Target, an orphan protein from Photobacterium: MKLVRHSYDADLELQHIYIEVHAERYHHLKAFIEAYYCFTHAAVTKQDKPDWQAIFDVGIRTTNAAKIMDRKLLVKDMLVPLSVLIGYMKTMVRDDVLTIEGLRNLLNKQLKYVVMTRKEYAYLTKQGLRDAMPISFYQREHKYYKQISARYDVAGITLVE
Starting binder, a 91-residue minibinder: MSKEQRKLKRYIRLLKVIDKVWKSYKKYGKLSELTEKSLKKNYEFTKFQIIKAFKILKIPNIEDLKKKIKKAVDKGYYKDLIKDLEKEAKK

Predicted complex (target, then binder):
């Protein structure tokens, strides 16, 4: 079990993400967020470095992706798009309420990677859902209101439980 | 508290976090080129914002501030600088 050792590395990445967001620098943020995810999920190399490829082994799969062995037919997707997460961070910085613990809570709740088929990903792209939540996510009366799975719910993408 | 004072306090906090992360990375392993480059840019940004806040708030002795920053960089020791900045931010 490497969980305790990697919590220190995860905390360093979290603090680095905190610094980047407060400095209004976003273009490298994806790499630091990926590292945070890797450390919190023990997706690491033998040298204790982030192992992005290990996400294919430890990540949540769609029901269609579970049927596929060929990784060439699979992609990794963020359940909540990066642009949406950055938007939350920008708002919290603007309002002077983004703390390190608040950032940890945001990422622990909403930073999730899903292994899906290339066909599913192409469909999300075609529907305009690659980098944005559906309108129903923002509609207070809708059943998908604030549901982090809203893109998948609209697209009919189901996850393996 | 004014908007500018809140920004000053925020950037002093950010400087403290940057210093802590720098030291942790150096202690436990080599900084990657990306991490080192990013931290250096964040440090320069934070210094710029603190100097800007001093100007807007009309806190005197900007040249003295610049000297304290240079001294801290040369010594690799930021605790005294951070304490001085926190003191100014409470005024």
């Amino acid at each position: 079990m490497k969980l305790v050792r990697h919590s220190y590395d995860a905390d360093l990445e979290l603090q680095h993400i905190y610094i980047e967001v407060h400095a209004e620098r976003y273009h490298h943020l994806k790499a630091f967020i990926e590292a945070y995810y890797c450390f919190t999920h023990a997706a690491v190399t033998k040298q204790d470095k982030p192992d992005w490829q290990a996400i294919f082994d430890v990540g949540i799969r769609t029901t269609n992706a579970a049927k596929i062995m060929d990784r060439k037919l699979l992609v990794k997707d963020m359940l909540v798009p990066l642009s949406v997460l950055i938007g939350y961070m920008k708002t919290m910085v603007r309002d002077d309420v983004l703390t390190i613990e608040g950032l940890r809570n945001l990422l622990n709740k909403q930073l999730k990677y899903v292994v899906m088929t290339r066909k599913e990903y192409a469909y999300l792209t075609k529907q305009g859902l690659r980098d944005a939540m559906p309108i129903s996510f923002y509609q207070r009366e809708h059943k998908y209101y604030k549901q982090i799975s809203a893109r998948y719910d609209v697209a009919g993408i189901t996850l393996v439980e | 508290m004014s908007k500018e004072q809140r920004k000053l306090k925020r950037y002093i906090r950010l400087l403290k976090v940057i210093d802590k992360v720098w030291k942790s990375y150096k202690k436990y392993g080599k900084l990657s080129e990306l991490t080192e480059k990013s931290l250096k840019k964040n440090y320069e940004f934070t210094k710029f914002q603190i100097i800007k806040a001093f100007k807007i708030l009309k806190i005197p002795n900007i040249e003295d501030l610049k000297k304290k920053i240079k001294k801290a960089v040369d010594k690799g020791y930021y605790k005294d600088l951070i304490k001085d900045l926190e003191k100014e931010a409470k005024k």

Everything below, structures and outcomes alike, comes from computational prediction; nothing was measured in a laboratory.

The modelled site on the target was built mainly from helices. Y8, D9, L12, Q15, H16, Y18, I19, E20, H22 and A23 supplied most of it, with A31, F32 and V93 nearby and loop residues E24, R25, H28 and D96 at the edges. It therefore mixed greasy and aromatic surface with both charges.

The binder met it with two helices. On helix 1, L14, V17, I18 and V21 lay along the target's Y18 and I19, Y25 and Y28 reached L12 and Y8, and R10 and R13 sat near V93 and D96. On helix 2, L34, T35, S38, K41, N42 and F45 ran past the target's H28, F32, H16, E20, R25 and A23. In each round, replacements were made in the best design so far, called the template.

Round 1: T35A/K47A

With T35A and K47A, predicted binding was stronger than the template's, and both were carried forward. Binder T35 had rested against the target's H16; the smaller A35 only grazed it. Binder Y25 took up H16 instead, with a new hydrogen bond, perhaps because the shorter side chain left room. Residue 47 touched nothing before or after, so its share is unknown.

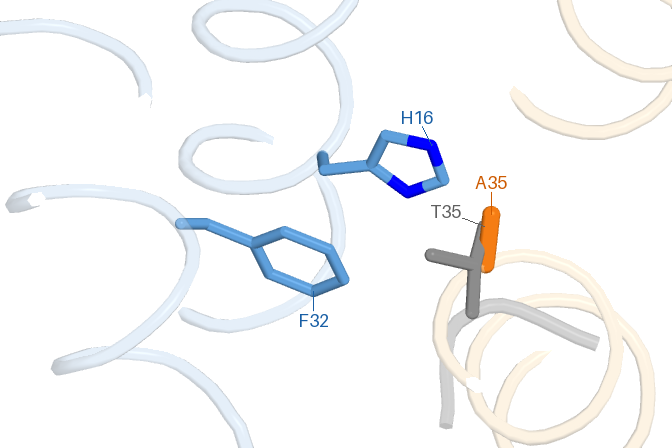
T35A near target residues H16 and F32, with the old side chain in gray, the new one in orange and the target's residues in blue. The close-ups each come from a single predicted structure, whose polar contacts are dashed; the text goes by what most predictions agree on, which may be fewer bonds.

Round 2: Y28E/K37S

Y28E and K37S left the predicted ranking about level, and the template was kept. Binder Y28 had lain against the target's Y8 and L12, and E28 lost both. S37 kept only a trace of K37's contact with H28. The prediction apparently did not depend much on either contact.

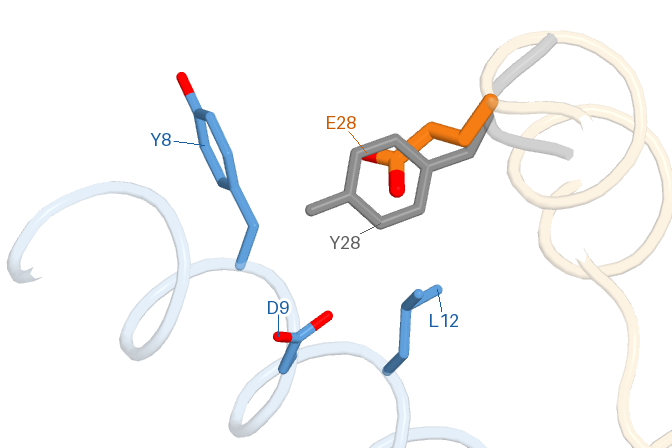
Y28E beside target residues Y8, D9 and L12.

Round 3: L14F/Y25L

The pair L14F and Y25L came out far behind in the prediction, so the template stood. F14 still met the target's Y18, I19 and H22 but lost A23. L25 lost everything Y25 had held: contact with L12 and H16, and the hydrogen bond to H16, which a leucine side chain cannot make. The whole pose shifted, so neither replacement can be blamed alone.

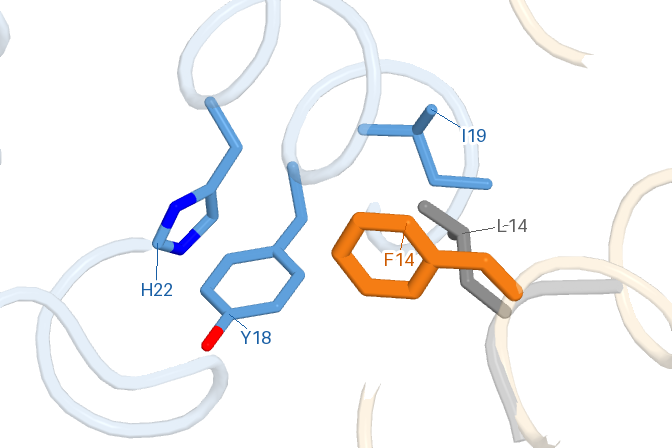
L14F near target residues Y18, I19 and H22, with the old binder laid onto the new pose.

Round 4: L14V/Y28E/K41E

L14V, Y28E and K41E together ranked better in the prediction and became the new template. V14 kept H22 but gave up L14's contacts with the target's Y18, I19 and A23. E28 stayed against Y8. The clearest gain was at 41, where lysine had faced the target's R25, a like charge; E41 formed a salt bridge with R25 and a hydrogen bond to H28. Opposite charge probably suited that spot better, though the three changes were not separated.

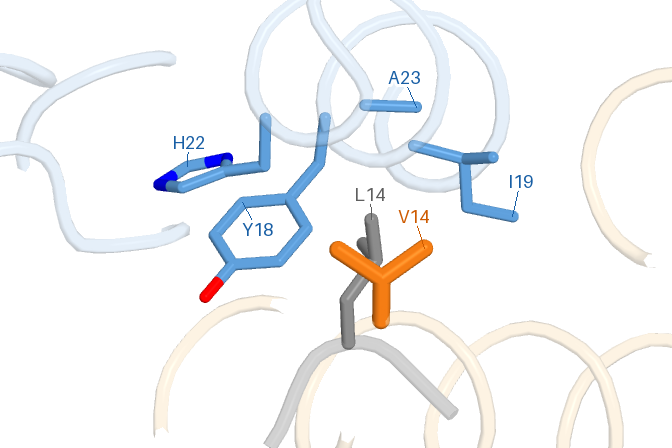
L14V near target residues Y18, I19, H22 and A23.

Round 5: R6H/E41S/N42I

With R6H, E41S and N42I, the design was expected to be a weaker binder, and the template was retained. S41 kept a hydrogen bond to the target's R25 but lost the salt bridge. I42 touched more of the target (I19, E20, A23 and R25) yet lost N42's hydrogen bond to E20. The likely cost was polar pairing traded for greasy contact. H6 merely brushed D96.

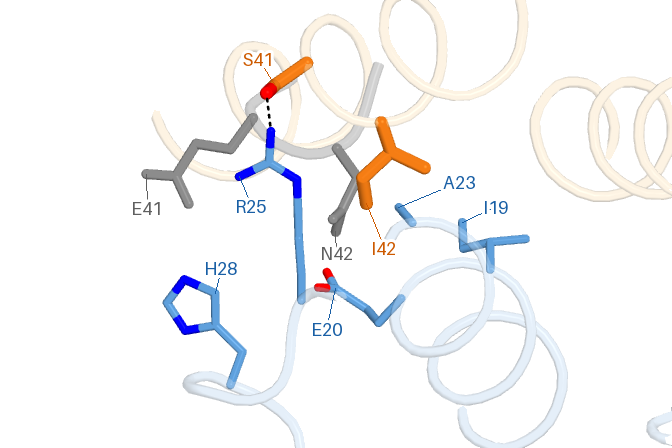
N42I and E41S near target residues I19, E20, A23, R25 and H28.

Round 6: K9R/I18A/D84L

Predicted binding was much weaker with K9R, I18A and D84L, and none was kept. Residues 9 and 84 touched nothing in either version. Binder I18 had been seated on the target's I19, which A18 hardly reached. Loss of greasy bulk there is the likeliest reason.

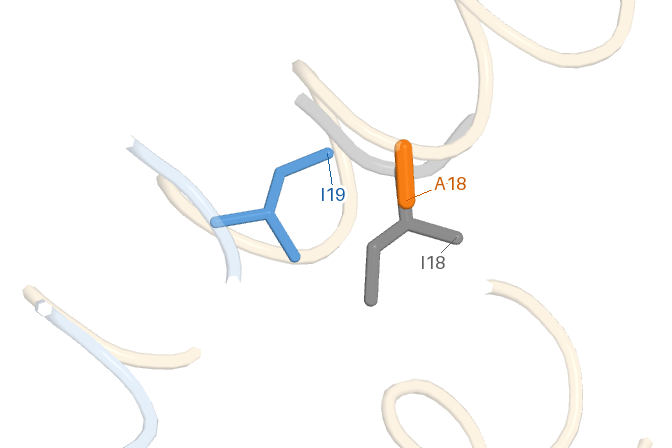
I18A beside target residue I19.

Round 7: V17T/I51A

V17T and I51A fell behind the template in the prediction and were dropped. T17 held the same two target residues as V17, Y18 and I19, and residue 51 had no contact either way. Binder E41 lost some of its side-chain contact with R25, but the contacts do not really explain the result.

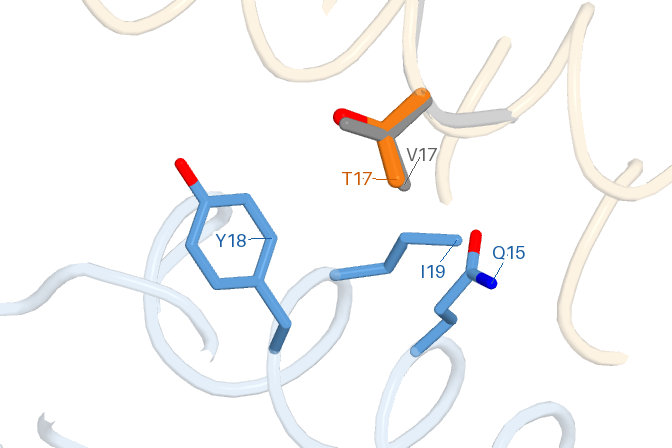
V17T near target residues Q15, Y18 and I19.

Round 8: R10M/V14S

R10M and V14S ranked far worse in the prediction, and the template stayed. Binder R10 had hydrogen-bonded to the backbone of the target's H22, paired with E24 and lain against H22 and V93. M10 kept only the contact with H22, and S14 just skimmed Y18, I19 and H22. An uncharged methionine cannot form a salt bridge with E24, which probably hurt, but S14 may have contributed.

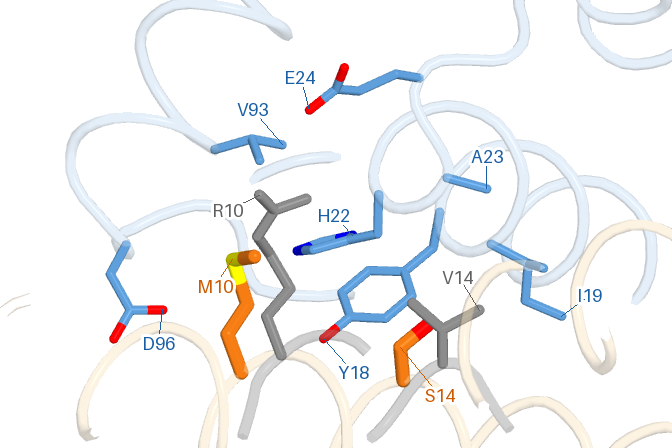
R10M and V14S near target residues Y18, I19, H22, A23, E24, V93 and D96.

Round 9: R6K/L39H

The design with R6K and L39H was expected to be a weaker binder, so the template was unchanged. Binder L39 had rested on the target's H16; H39 made no lasting contact. K6 came only lightly near D96, while R10 swapped its salt bridge with E24 for one with D96. The lost greasy contact at 39 may explain the drop.

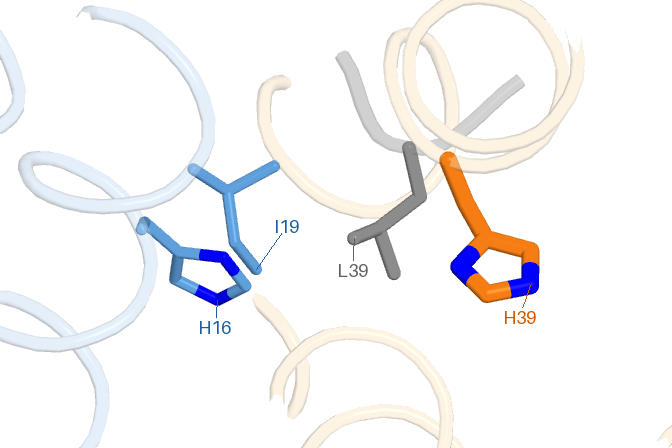
L39H near target residues H16 and I19.

Round 10: R10K/V21T/T46Y

R10K, V21T and T46Y came out behind in the prediction and were not kept. K10 preserved the positive charge but held only the target's H22, without the salt bridge to E24. T21 exchanged V21's contact with Q15 for a hydrogen bond to it. Y46 gained contact with H22 and A23 and hydrogen bonds to the backbone of I19, H22 and A23. Those additions evidently did not make up for losses elsewhere, though which loss mattered is unclear.

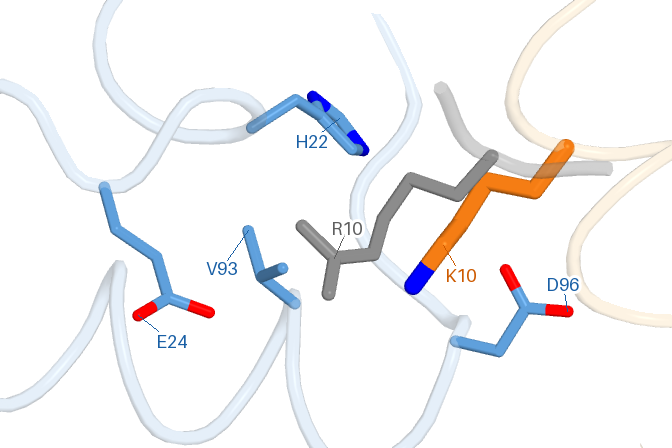
R10K near target residues H22, E24, V93 and D96.

Round 11: V17K/S38A

V17K and S38A gave essentially the same predicted ranking, and the template was kept. K17 still lay along the target's Y18 and I19 and added a hydrogen bond to Q15. A38 lost S38's hydrogen bond to E20 but stayed against H28 and F32. Keeping those contacts may be why little changed.

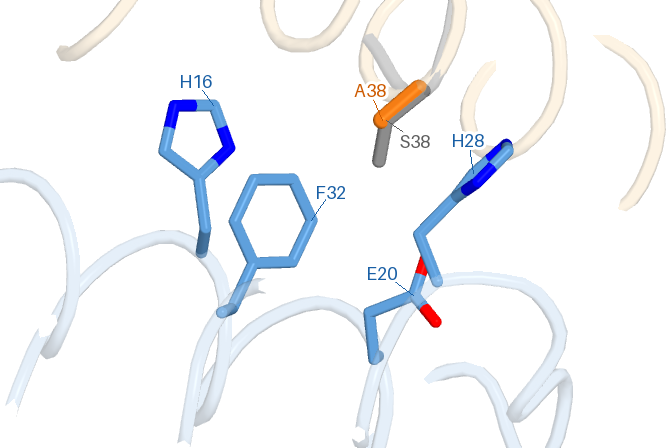
S38A near target residues H16, E20, H28 and F32.

Round 12: V14L/E28Y/A35T

With V14L, E28Y and A35T, predicted binding was far weaker, and the template survived. All three restored side chains from the starting design. L14 touched Y18, I19, H22 and A23 of the target where V14 had only H22; Y28 kept Y8, and T35 regained H16. More contact did not mean a better rank. The bulkier side chains may have fitted less well, but the round cannot say which one.

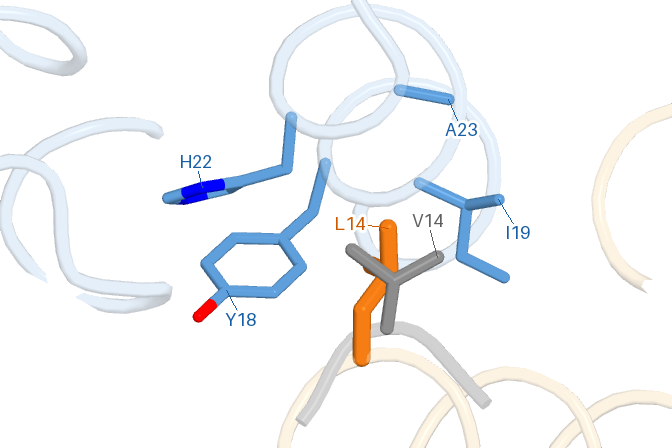
V14L near target residues Y18, I19, H22 and A23.

Round 13: A35Y/L39Y

A35Y and L39Y ranked far worse in the prediction, leaving the template in place. Y35 found new partners, lying against the target's H16 and F32 and hydrogen-bonding to E13. Y39, however, lost L39's contact with H16. Two large aromatic rings were probably hard to fit here.

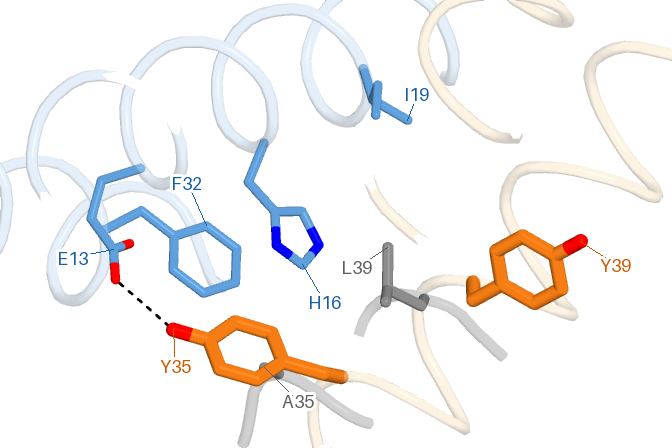
A35Y and L39Y near target residues E13, H16, I19 and F32.

Round 14: R13F/Y25P

The pair R13F and Y25P was expected to be a weaker binder, and the template was retained. F13 lay against the target's Y18 but lost R13's salt bridge with D96. P25 lost Y25's contacts with L12 and H16, leaving a hydrogen bond from its own backbone to Y8. Proline also tends to disrupt helices, a plausible cost that the round does not isolate.

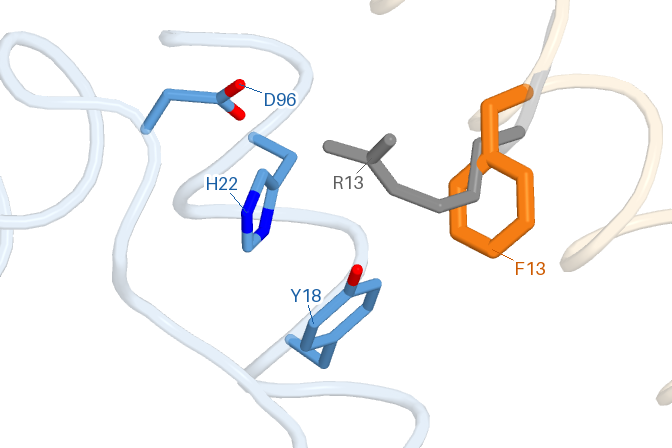
R13F near target residues Y18, H22 and D96.

Round 15: E28R/A35V

E28R and A35V ranked worse in the prediction and were set aside. R28 kept the target's Y8 and added a salt bridge with D9, while V35 sat more fully on H16. Both sites thus gained contact. Binder R10 lost its links to H22, E24 and V93, but nothing here clearly explains the outcome.

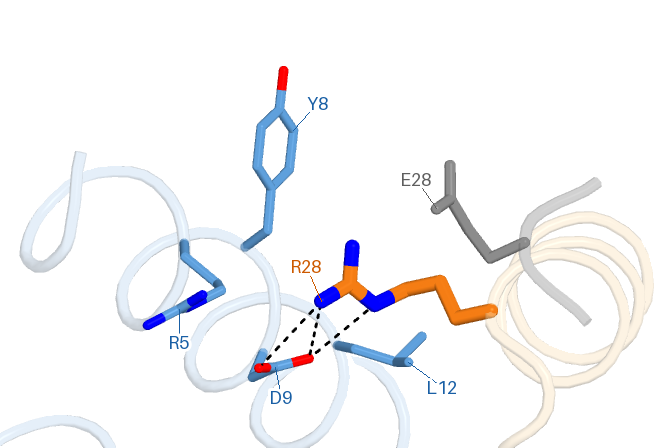
E28R near target residues R5, Y8, D9 and L12.

Round 16: A35T/E41K

Predicted binding was weaker with A35T and E41K, so the template held. K41 just grazed the target's R25, and E41's salt bridge and its hydrogen bond to H28 were gone. T35 made no lasting contact. Putting like charges together at 41 is a reasonable explanation, with T35 a possible contributor.

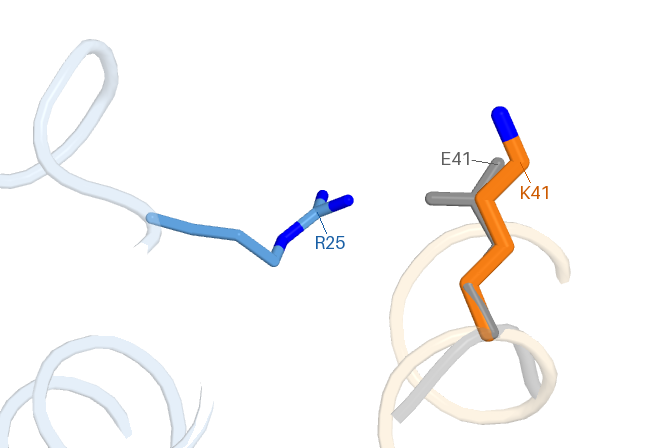
E41K beside target residue R25, with the old binder laid onto the new pose.

Round 17: L34F/K37Q

L34F and K37Q made no real difference to the predicted ranking, and the template was kept. F34 held the target's H28 and F32, as L34 had, and added A31. Q37 lost K37's contact with H28. The greasy character at 34 was preserved, which may be why the design held level.

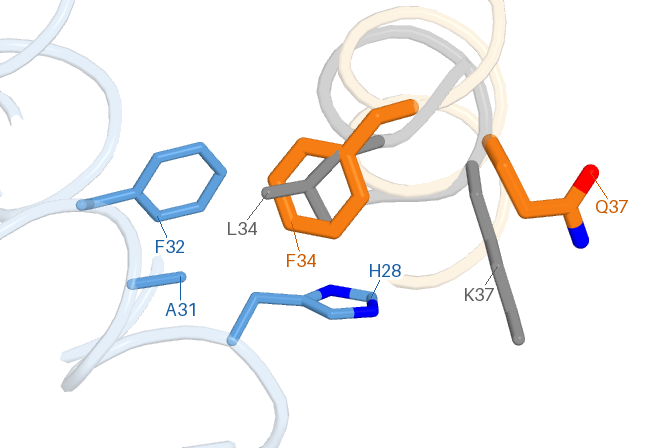
L34F and K37Q near target residues H28, A31 and F32.

Round 18: S38T/E41P/T46V

S38T, E41P and T46V finished about even with the template in the prediction and did not replace it. T38 stayed against the target's E20, H28 and F32 but lost the hydrogen bond to E20. P41 gave up the salt bridge with R25, and V46 lost T46's faint touch on A23. Why losing that salt bridge cost so little is not evident from the contacts.

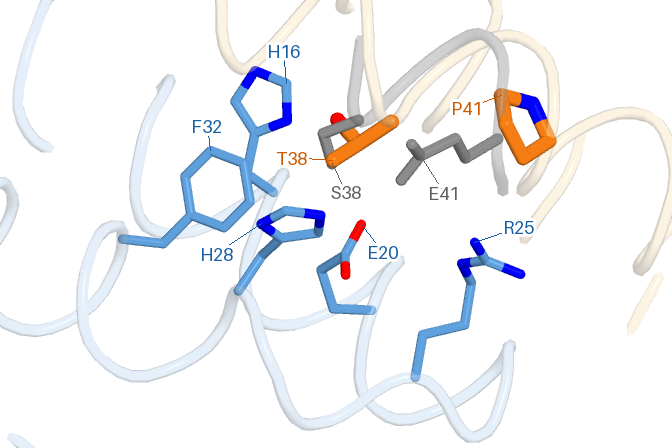
S38T and E41P near target residues H16, E20, R25, H28 and F32.

The best design overall was the template set in round 4, carrying L14V, Y28E, T35A, K41E and K47A. It was predicted to be a far stronger binder than the starting design.

Final binder: MSKEQRKLKRYIRVLKVIDKVWKSYKKEGKLSELAEKSLKENYEFTAFQIIKAFKILKIPNIEDLKKKIKKAVDKGYYKDLIKDLEKEAKK

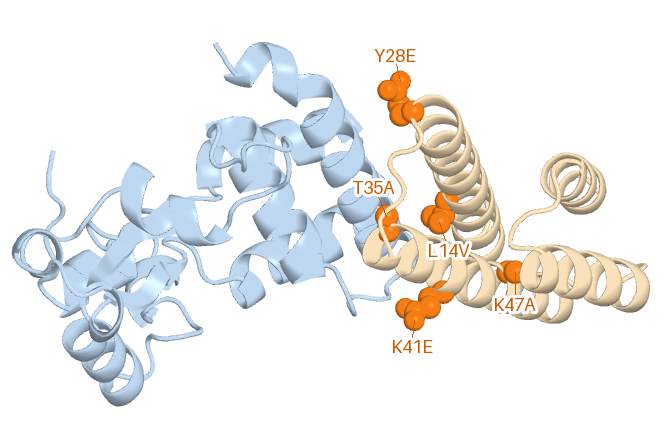
The whole final complex, with the target in pale blue, the binder in pale orange and the side chains that differ from the start as orange spheres.

What this target wants from a binder

The predictions favor a greasy strip on helix 1 against the target's Y18, I19 and H22. Position 18 has the firmest case: isoleucine should stay, since trimming it was the only contact-site change in a round that fell far behind. At 14, valine did best among valine, leucine, phenylalanine and serine, though always alongside other changes. Position 17 is less strict, as lysine was tolerated.

Arginine is favored at 10, near E24 and H22, and at 13, near D96. Tyrosine at 25 suits L12 and H16. Every substitute at these three positions ranked lower, but never alone.

On helix 2, a small alanine at 35 and leucine at 39 are favored near H16; larger or polar substitutes there accompanied losses. Asparagine at 42 can pair with E20. Glutamate at 41 suits R25 and lysine does not seem to, yet proline's level result shows that the salt bridge may not be essential. Positions 34, 37 and 38 accepted modest changes.

What to avoid is bulk at 14 or 35, loss of charge at 10 or 13, and judging a replacement by how many contacts it adds: several rounds gained contacts and still ranked worse.